The target was a YtxH domain-containing protein from Candidatus Magasanikbacteria.

Target sequence: MGKFKKGLFLGGLIGAGLTWMSTTKKGREVRDEILDKAAEVYEDLKKKVMASEQYKKMTKSQFVSMVRDTVDKYAAKNGLADNVKTMMVKLVSAQWDRLRKEIAEKK

Starting binder: DRERRERERERLIRKLERRLERIRERIMREAERAGLSEEDIEEIEENLDIGAFFLGYYFYNGNPDESDLDEALASFKESFEKKVESYAQ

In silico complex, binder last:
């Protein structure tokens, strides 16, 4: 739970919908395939936001727009289906509060 | 027999989607009746949608059967019913 990749998504309400899927090895493999991709997108986006000083004034709506754009590029490069794109957007957009907390902790 | 397995998978996925939508409607009504805030209700709805997508993805790629469908739906419904009750506390 302390690691960014898995801990990013498995706690709280997001985890509630994944309970059954996580009980089998195959379910965990399929779950992690998606979550690892979403974590990669989140980390890339965080780096861009921190480098650009946009973090000082960024709204949630602007963040979601950036997530959408980043996922679209990722999906085009990696050949992802539309439903996977939609899911990645939702997963990464749900990390807005985490991003704001990480920004507030500036080091 | 690839065609037969694909038709069975498509049927299973359509059944999953219909039952997930009924569960979603039920959970949302329970959240409203419990008096949860608009913010909490929106959060629950978003997470119902996320969970539904993951189950659909697993069913499309993981070769589950009818028994898996029943177990997955029961777990999904129970997990969100417990979350609504937790928020209502």
């Amino acid at each position: 739970m302390g690691k960014f990749k898995k801990g990013l998504f498995l706690g709280g309400l997001i985890g509630a919908g994944l309970t059954w899927m996580s009980t089998t090895k195959k379910g965990r493999e399929v779950r992690d395939e998606i979550l690892d991709k979403a974590a990669e997108v989140y980390e890339d986006l965080k780096k861009k936001v921190m480098a650009s000083e946009q973090y000082k004034k960024m709204t949630k709506s602007q963040f979601v727009s950036m997530v959408r754009d980043t996922v679209d590029k990722y999906a085009a490069k990696n050949g992802l289906a539309d439903n996977v794109k939609t899911m990645m957007v939702k997963l990464v957009s749900a990390q807005w509060d985490r991003l704001r907390k990480e920004i507030a902790e500036k080091k | 027999d690839r065609e037969r397995r694909e038709r069975e998978r498509e049927r299973l996925i359509r059944k999953l989607e219909r039952r997930l939508e009924r569960i979603r409607e039920r959970i949302m009504r329970e959240a409203e009746r419990a008096g949860l805030s608009e913010e909490d209700i929106e959060e629950i709805e978003e997470n119902l949608d996320i969970g539904a997508f993951f189950l659909g993805y697993y069913f499309y790629n993981g070769n589950p059967d009818e028994s898996d469908l029943d177990e997955a739906l029961a777990s999904f419904k129970e997990s969100f019913e417990k979350k609504v009750e937790s928020y209502a506390q």

All structures and binding effects here were predicted from computer models of the interface, and none was measured.

The interaction made by the Ile50→Asn + Leu55→Ile + Tyr58→Arg mutant was predicted to lose much strength against the starting design, which remained the template. In the binder's second helix, Ile50 had packed on target Leu91, Leu55 on Trp20, and Tyr58 on Trp20, Met21, Lys26, Gly27 and Val30. The mutant had no reliable bound position, plausibly because polar side chains replaced two of these hydrophobic contacts.

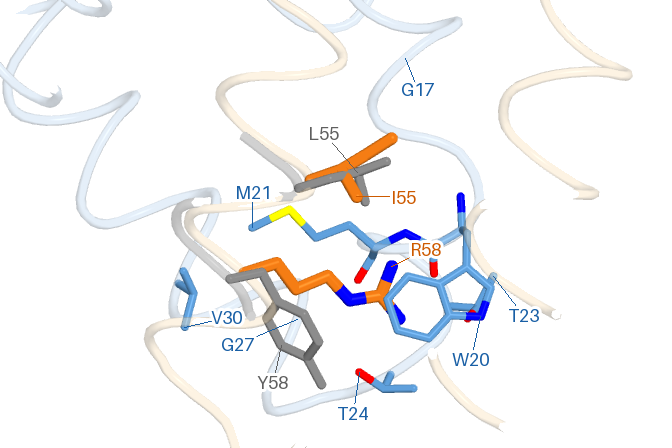
Tyr58→Arg and Leu55→Ile laid onto the template's pose near target Trp20, Met21 and Val30, with old side chains gray, new ones orange and target residues blue. Only one of the repeated predictions is pictured each time, with dashes for its possible hydrogen bonds; the description keeps to bonds found in a majority of the models.

Predicted affinity after Gly51→Val + Leu55→Tyr + Ser79→Val stood above the template's, and this mutant replaced it. Val51 packed on target Gly17, which the glycine had only grazed. Tyr55 kept the Trp20 contact, added Met21 and hydrogen-bonded to the Gly17 backbone. In the third helix, Val79 gave up the serine's hydrogen bonds to target Ala16 and Thr19 and packed on Ala16 and Gly17.

Elsewhere, binder Tyr58 and Glu71 gained hydrogen bonds to target Thr24 and Trp20, respectively, while Glu43 lost touch with Leu13 and Asn47 with Ile14. A glycine leaves a hollow on a helix, so filling the space over target Gly17 may have outweighed those losses.

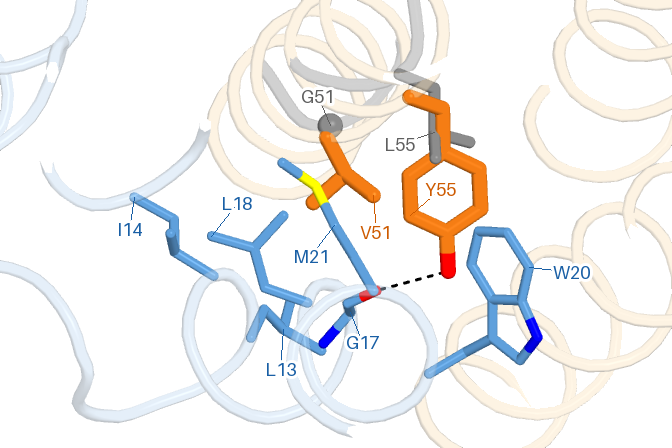
Leu55→Tyr and Gly51→Val beside target Gly17, Leu18, Trp20 and Met21.

In the Phe54→Met + Ala72→Asn mutant, predicted target binding was greatly diminished. Binder Phe54 had sat among target Leu18, Met21, Arg31, Ile34, Leu35 and Leu91, and Ala72 against Trp20. No convincing complex emerged. A flexible methionine may fill that pocket less well than a ring, though the polar asparagine could also have been responsible.

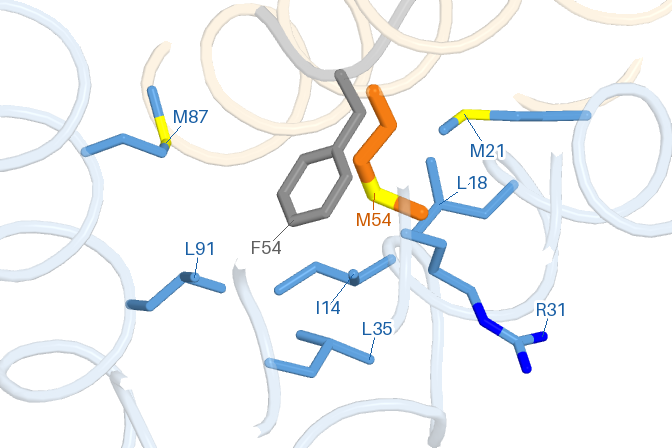
Phe54→Met overlaid on the template's pose among target Leu18, Met21, Leu35 and Leu91.

For Phe54→Glu + Asn61→Met + Phe80→Ala, modelled binding deteriorated sharply. Binder Asn61 had only brushed target Lys26 and Val30, whereas Phe80 had packed on Leu13. The mutant's placement was uncertain, but putting a charge in the mostly hydrophobic pocket around position 54 would probably be costly, and alanine also removed the ring at 80.

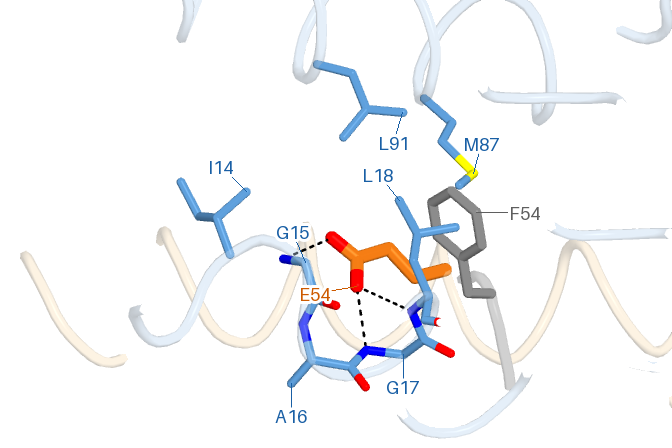
Phe54→Glu with target Ile14, Leu18, Met87 and Leu91.

With Asn61→Trp + Glu71→Ile + Ala72→Val, predicted binding came out far weaker than the template's. Binder Glu71 and Ala72 had both lain against target Trp20, with Glu71 also hydrogen-bonding to it. Isoleucine cannot make that bond, and both it and valine are beta-branched, which can be awkward in a helix. With no dependable model of the complex, the bulky Trp61 could not be ruled out either.

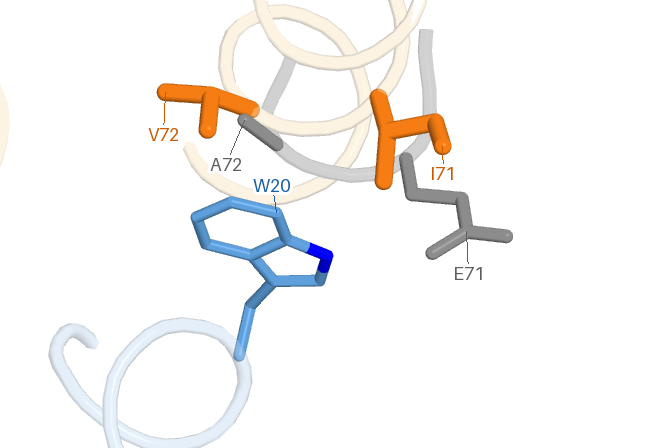
Glu71→Ile and Ala72→Val next to target Trp20.

The Asn47→Tyr + Tyr57→Phe + Ser75→Glu mutant was computed to interact much less strongly than the template. Binder Asn47 had touched target Leu13, Tyr57 had covered Val30 and Ile34, and Ser75 had rested on Trp20. Phenylalanine preserves the ring at 57, so the larger residues at 47 and 75 seemed likelier causes, but the binding geometry was too uncertain to tell.

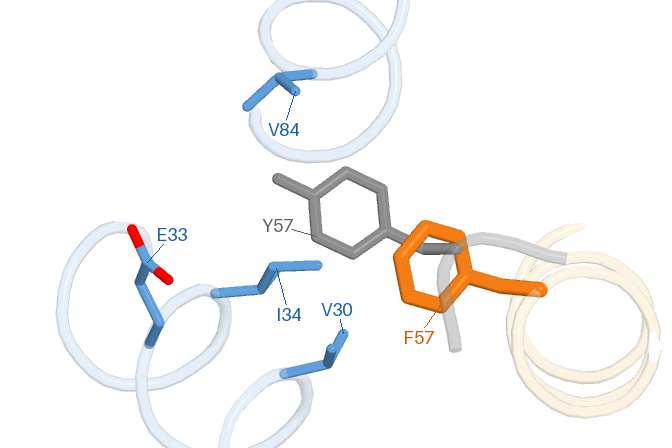
Tyr57→Phe near target Val30, Glu33, Ile34 and Val84.

Expected affinity after Asp49→Met + Asn61→Tyr + Ala72→Lys fell well below the template's. Binder Asp49 had made only glancing contact with target Met87 and Lys90, and Asn61 was similarly peripheral. The mutant could not be placed with confidence. One possibility is that a long, charged lysine did not fit where Ala72 met target Trp20.

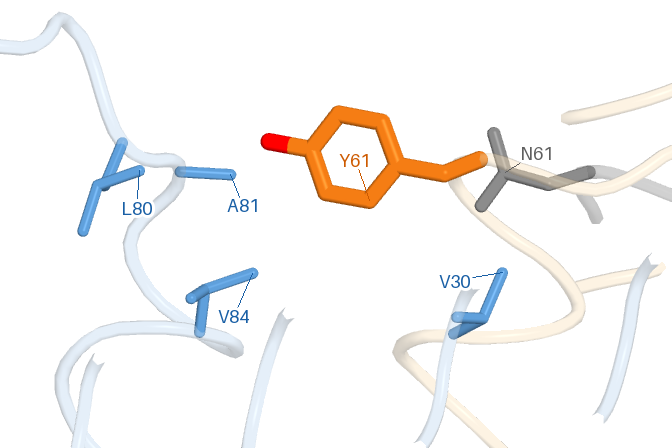
Asn61→Tyr with target Val30, Leu80, Ala81 and Val84.

For the Phe54→Leu + Lys83→Val mutant, predicted binding was heavily reduced. Binder Lys83 had packed on target Leu13, and Phe54 had filled the pocket lined by Leu18, Met21 and Leu91. Leucine is hydrophobic too, so the lack of a clear binding mode hinted that the pocket needs the ring's size and shape, although Val83 may have contributed.

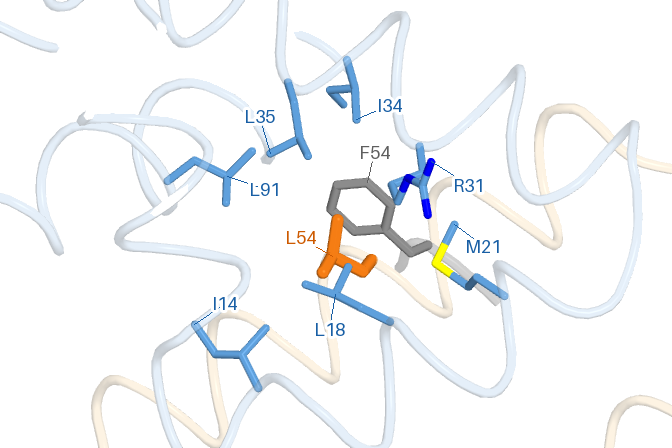
Phe54→Leu among target Leu18, Met21, Ile34, Leu35 and Leu91.

With Glu43→Tyr + Asn47→Arg, modelled binding improved, and both changes were carried forward. Asn47 had touched only target Leu13, whereas Arg47 lay along Leu13 and Ile14 and hydrogen-bonded to the backbone of Ala94. Arginine probably suited this spot because its long hydrocarbon stem can pack while its tip reaches a carbonyl. Tyr43 just grazed Leu13, where the glutamate had made no lasting contact. Binder Glu46 also gained a salt bridge to target Lys60, and Phe54 picked up Met87, while Phe53 lost Val84.

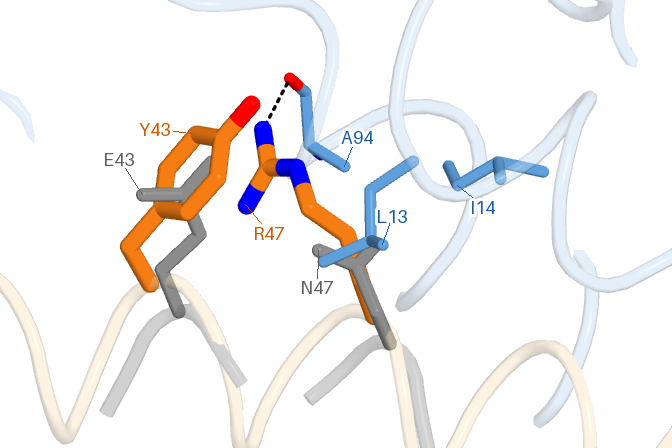
Asn47→Arg and Glu43→Tyr beside target Leu13, Ile14 and Ala94.

With Asp68→Leu + Phe80→Tyr, computed binding came out much weaker than the template's. Binder Asp68 had packed on target Trp20 and Phe80 on Leu13. Both replacements looked compatible with such hydrophobic partners, yet no trustworthy complex was obtained. The old contacts did not explain this result.

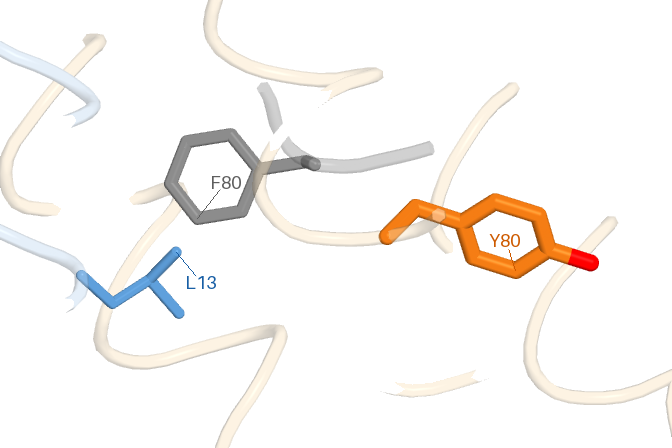
Phe80→Tyr superimposed on the template's pose beside target Leu13.

The interaction made by Glu46→Asp + Tyr55→Met + Phe80→Val was predicted to lose a great deal of strength. Binder Glu46 had paired with target Lys60, Tyr55 had hydrogen-bonded to the Gly17 backbone while packing on Leu18, Trp20 and Met21, and Phe80 had met Leu13. The mutant's position was unresolved, but each change took something away: reach at 46, the ring and hydroxyl at 55, and bulk at 80.

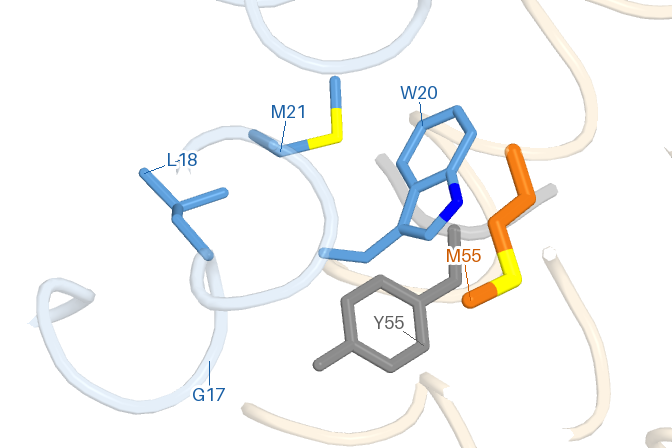
Tyr55→Met with target Gly17, Leu18, Trp20 and Met21.

Modelled affinity after Glu42→Leu + Phe80→Ile stood below the template's. Glu42 had been just within reach of target Lys60, while Leu42 made no persistent contact. Ile80 still packed on target Leu13, but binder Val51 lost Leu18. The decline may have come from removing a negative charge near the lysine, or from looser packing without the ring at 80.

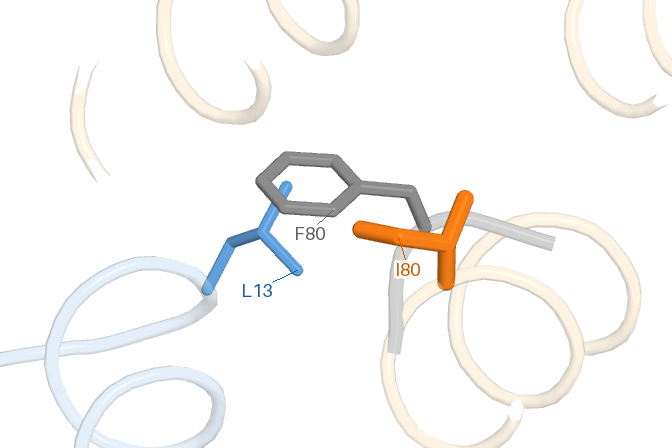
Phe80→Ile against target Leu13.

In the Glu42→Asp + Ile50→Tyr + Ala72→Leu mutant, predicted target binding was severely diminished. Binder Ile50 had fitted between target Ile14, Lys90 and Leu91, Ala72 had faced Trp20, and Glu42 had skimmed Lys60. The models gave no credible arrangement. Crowding at 50 or 72 was a reasonable suspect, since both side chains grew at sites already in contact.

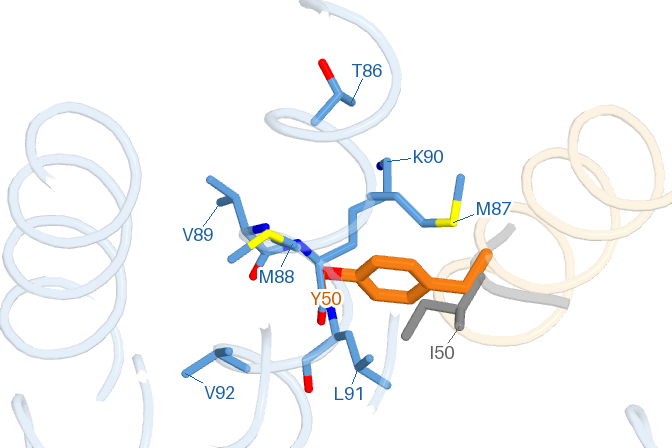
Ile50→Tyr laid onto the template's pose near target Met87, Lys90 and Leu91.

For Tyr57→Pro + Ala72→Leu + Phe80→Tyr, expected binding deteriorated greatly. Binder Tyr57 had spanned target Val30, Ile34, Val84 and Met87. Proline removes that ring and tends to break helices, which could account for the absence of a well-defined complex. However, the other two changes, facing target Trp20 and Leu13, had each appeared in a poorly rated mutant already.

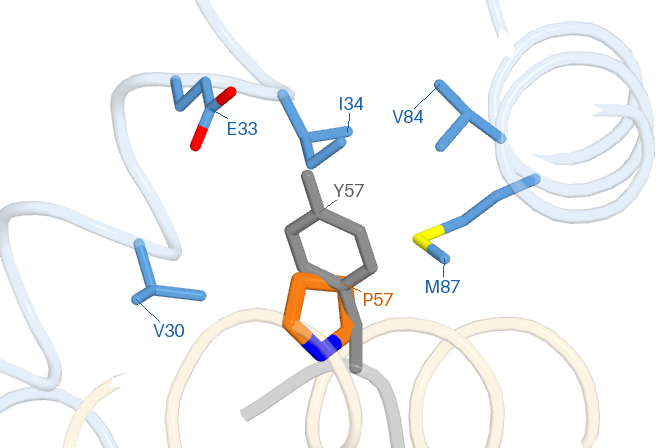
Tyr57→Pro overlaid on the template's pose near target Val30, Ile34, Val84 and Met87.

With Tyr60→Glu + Asn61→Gln, predicted binding came out stronger, making this the new template. Binder Tyr60 had had no regular partner, but Glu60 hydrogen-bonded to target Asn83. Gln61, one methylene longer than asparagine, packed on target Val30, while binder Tyr58 lost that contact. Flexible polar side chains apparently suited this edge of the interface. Methionine, tryptophan and tyrosine at 61 had been tried only alongside changes at closer contacts, so they made no clean comparison.

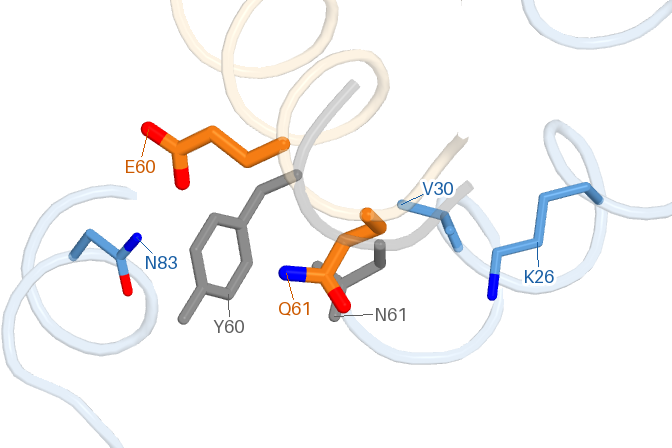
Asn61→Gln and Tyr60→Glu with target Lys26, Val30 and Asn83.

The Phe53→Leu + Glu78→Ala + Lys83→Ala mutant was computed to gain strength over the template, and all three changes were kept. Leu53 packed on target Met87 and Lys90 as the phenylalanine had, Ala83 retained the Leu13 contact, and position 78 had no steady partner before or after. Binder Glu42 even lost a salt bridge to target Lys60. The contacts therefore did not explain the gain, though alanine's preference for helices may have helped the third helix.

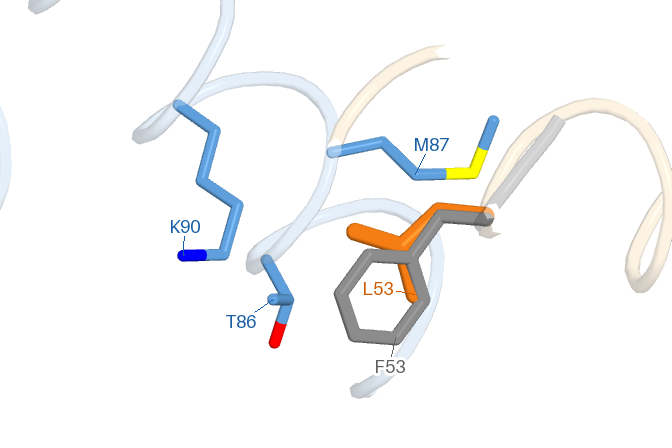
Phe53→Leu beside target Thr86, Met87 and Lys90.

Predicted affinity after Ser75→Phe + Ser86→Arg + Tyr87→Phe stood far below the template's. Of these third-helix residues, only Ser75 had been in steady contact, with target Trp20. The mutant lacked a reliable binding mode. As with the earlier glutamate at 75, the new side chain may have been too large for the space beside the tryptophan.

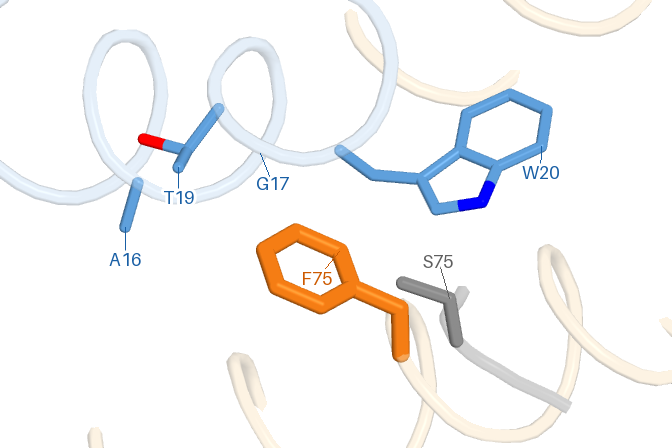
Ser75→Phe near target Ala16, Gly17, Thr19 and Trp20.

In the Leu53→Phe + Phe54→Ile + Tyr58→Arg mutant, modelled target binding was strongly diminished. The complex could not be placed reliably. Phenylalanine at 53 had been tolerated in earlier templates, which pointed toward the other changes. Ile54 removed the ring from the target's Leu18, Met21 and Leu91 pocket, and Arg58 replaced a tyrosine that had packed on Trp20, Met21, Lys26 and Gly27 and hydrogen-bonded to Thr24.

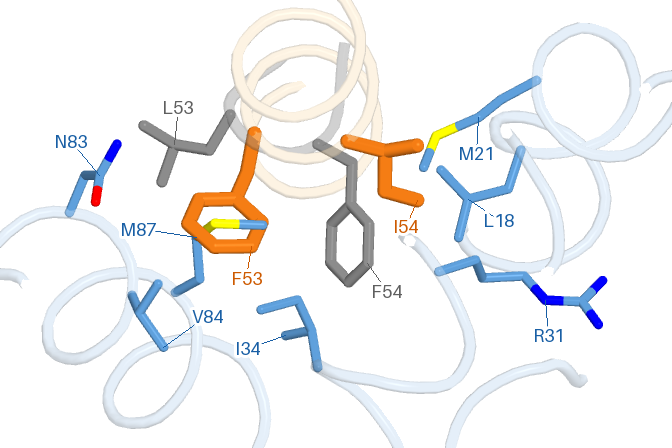
Phe54→Ile and Leu53→Phe superimposed on the template's pose near target Leu18, Met21, Ile34 and Met87.

The best design overall combined Glu43→Tyr + Asn47→Arg + Gly51→Val + Phe53→Leu + Leu55→Tyr + Tyr60→Glu + Asn61→Gln + Glu78→Ala + Ser79→Val + Lys83→Ala. It was predicted to bind far better than the starting design, with a confidently modelled interface.

Final binder: DRERRERERERLIRKLERRLERIRERIMREAERAGLSEEDIEYIEERLDIVALFYGYYFEQGNPDESDLDEALASFKAVFEKAVESYAQ

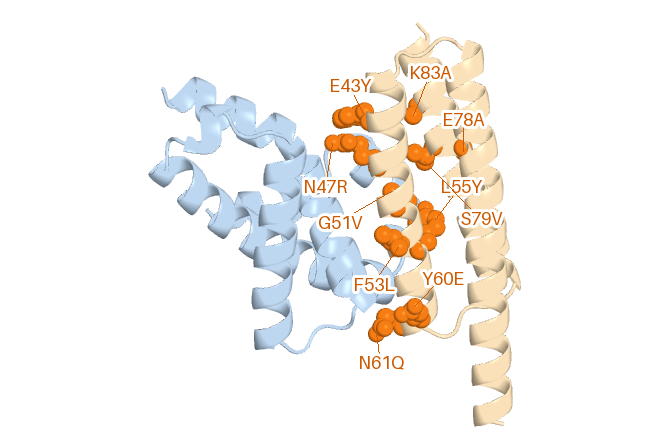
The whole final complex, with the target pale blue, the binder pale orange and side chains that differ from the start as orange spheres.

Every mutant carried several changes, so the preferences at single positions are inferences. The predictions favored a hydrophobic face on the binder's second helix, centred on Phe54 in the pocket formed by target Leu18, Met21, Ile34, Leu35, Met87 and Leu91. Around it they favored aliphatic residues at 50 and 53 against target Met87, Lys90 and Leu91, and Tyr57 across Val30 and Ile34. Valines at binder 51 and 79 covered target Gly17, while tyrosines at 55 and 58 combined packing on Trp20 and Met21 with hydrogen bonds.

On the third helix, the models favored small residues at 72 and 75 against target Trp20, Glu71 to hydrogen-bond to it, and Phe80 on Leu13. At the edges they favored polar side chains with enough reach: binder Glu46 to target Lys60, Arg47 to the Ala94 backbone, Glu60 to Asn83, and Gln61 onto Val30.

The predictions argued against replacing binder Phe54, even with another hydrophobic residue, and against giving up Tyr55, Tyr58 or Phe80. They also disfavored larger side chains at 72 or 75, a polar or bulky residue at 50, and proline in the binding helix.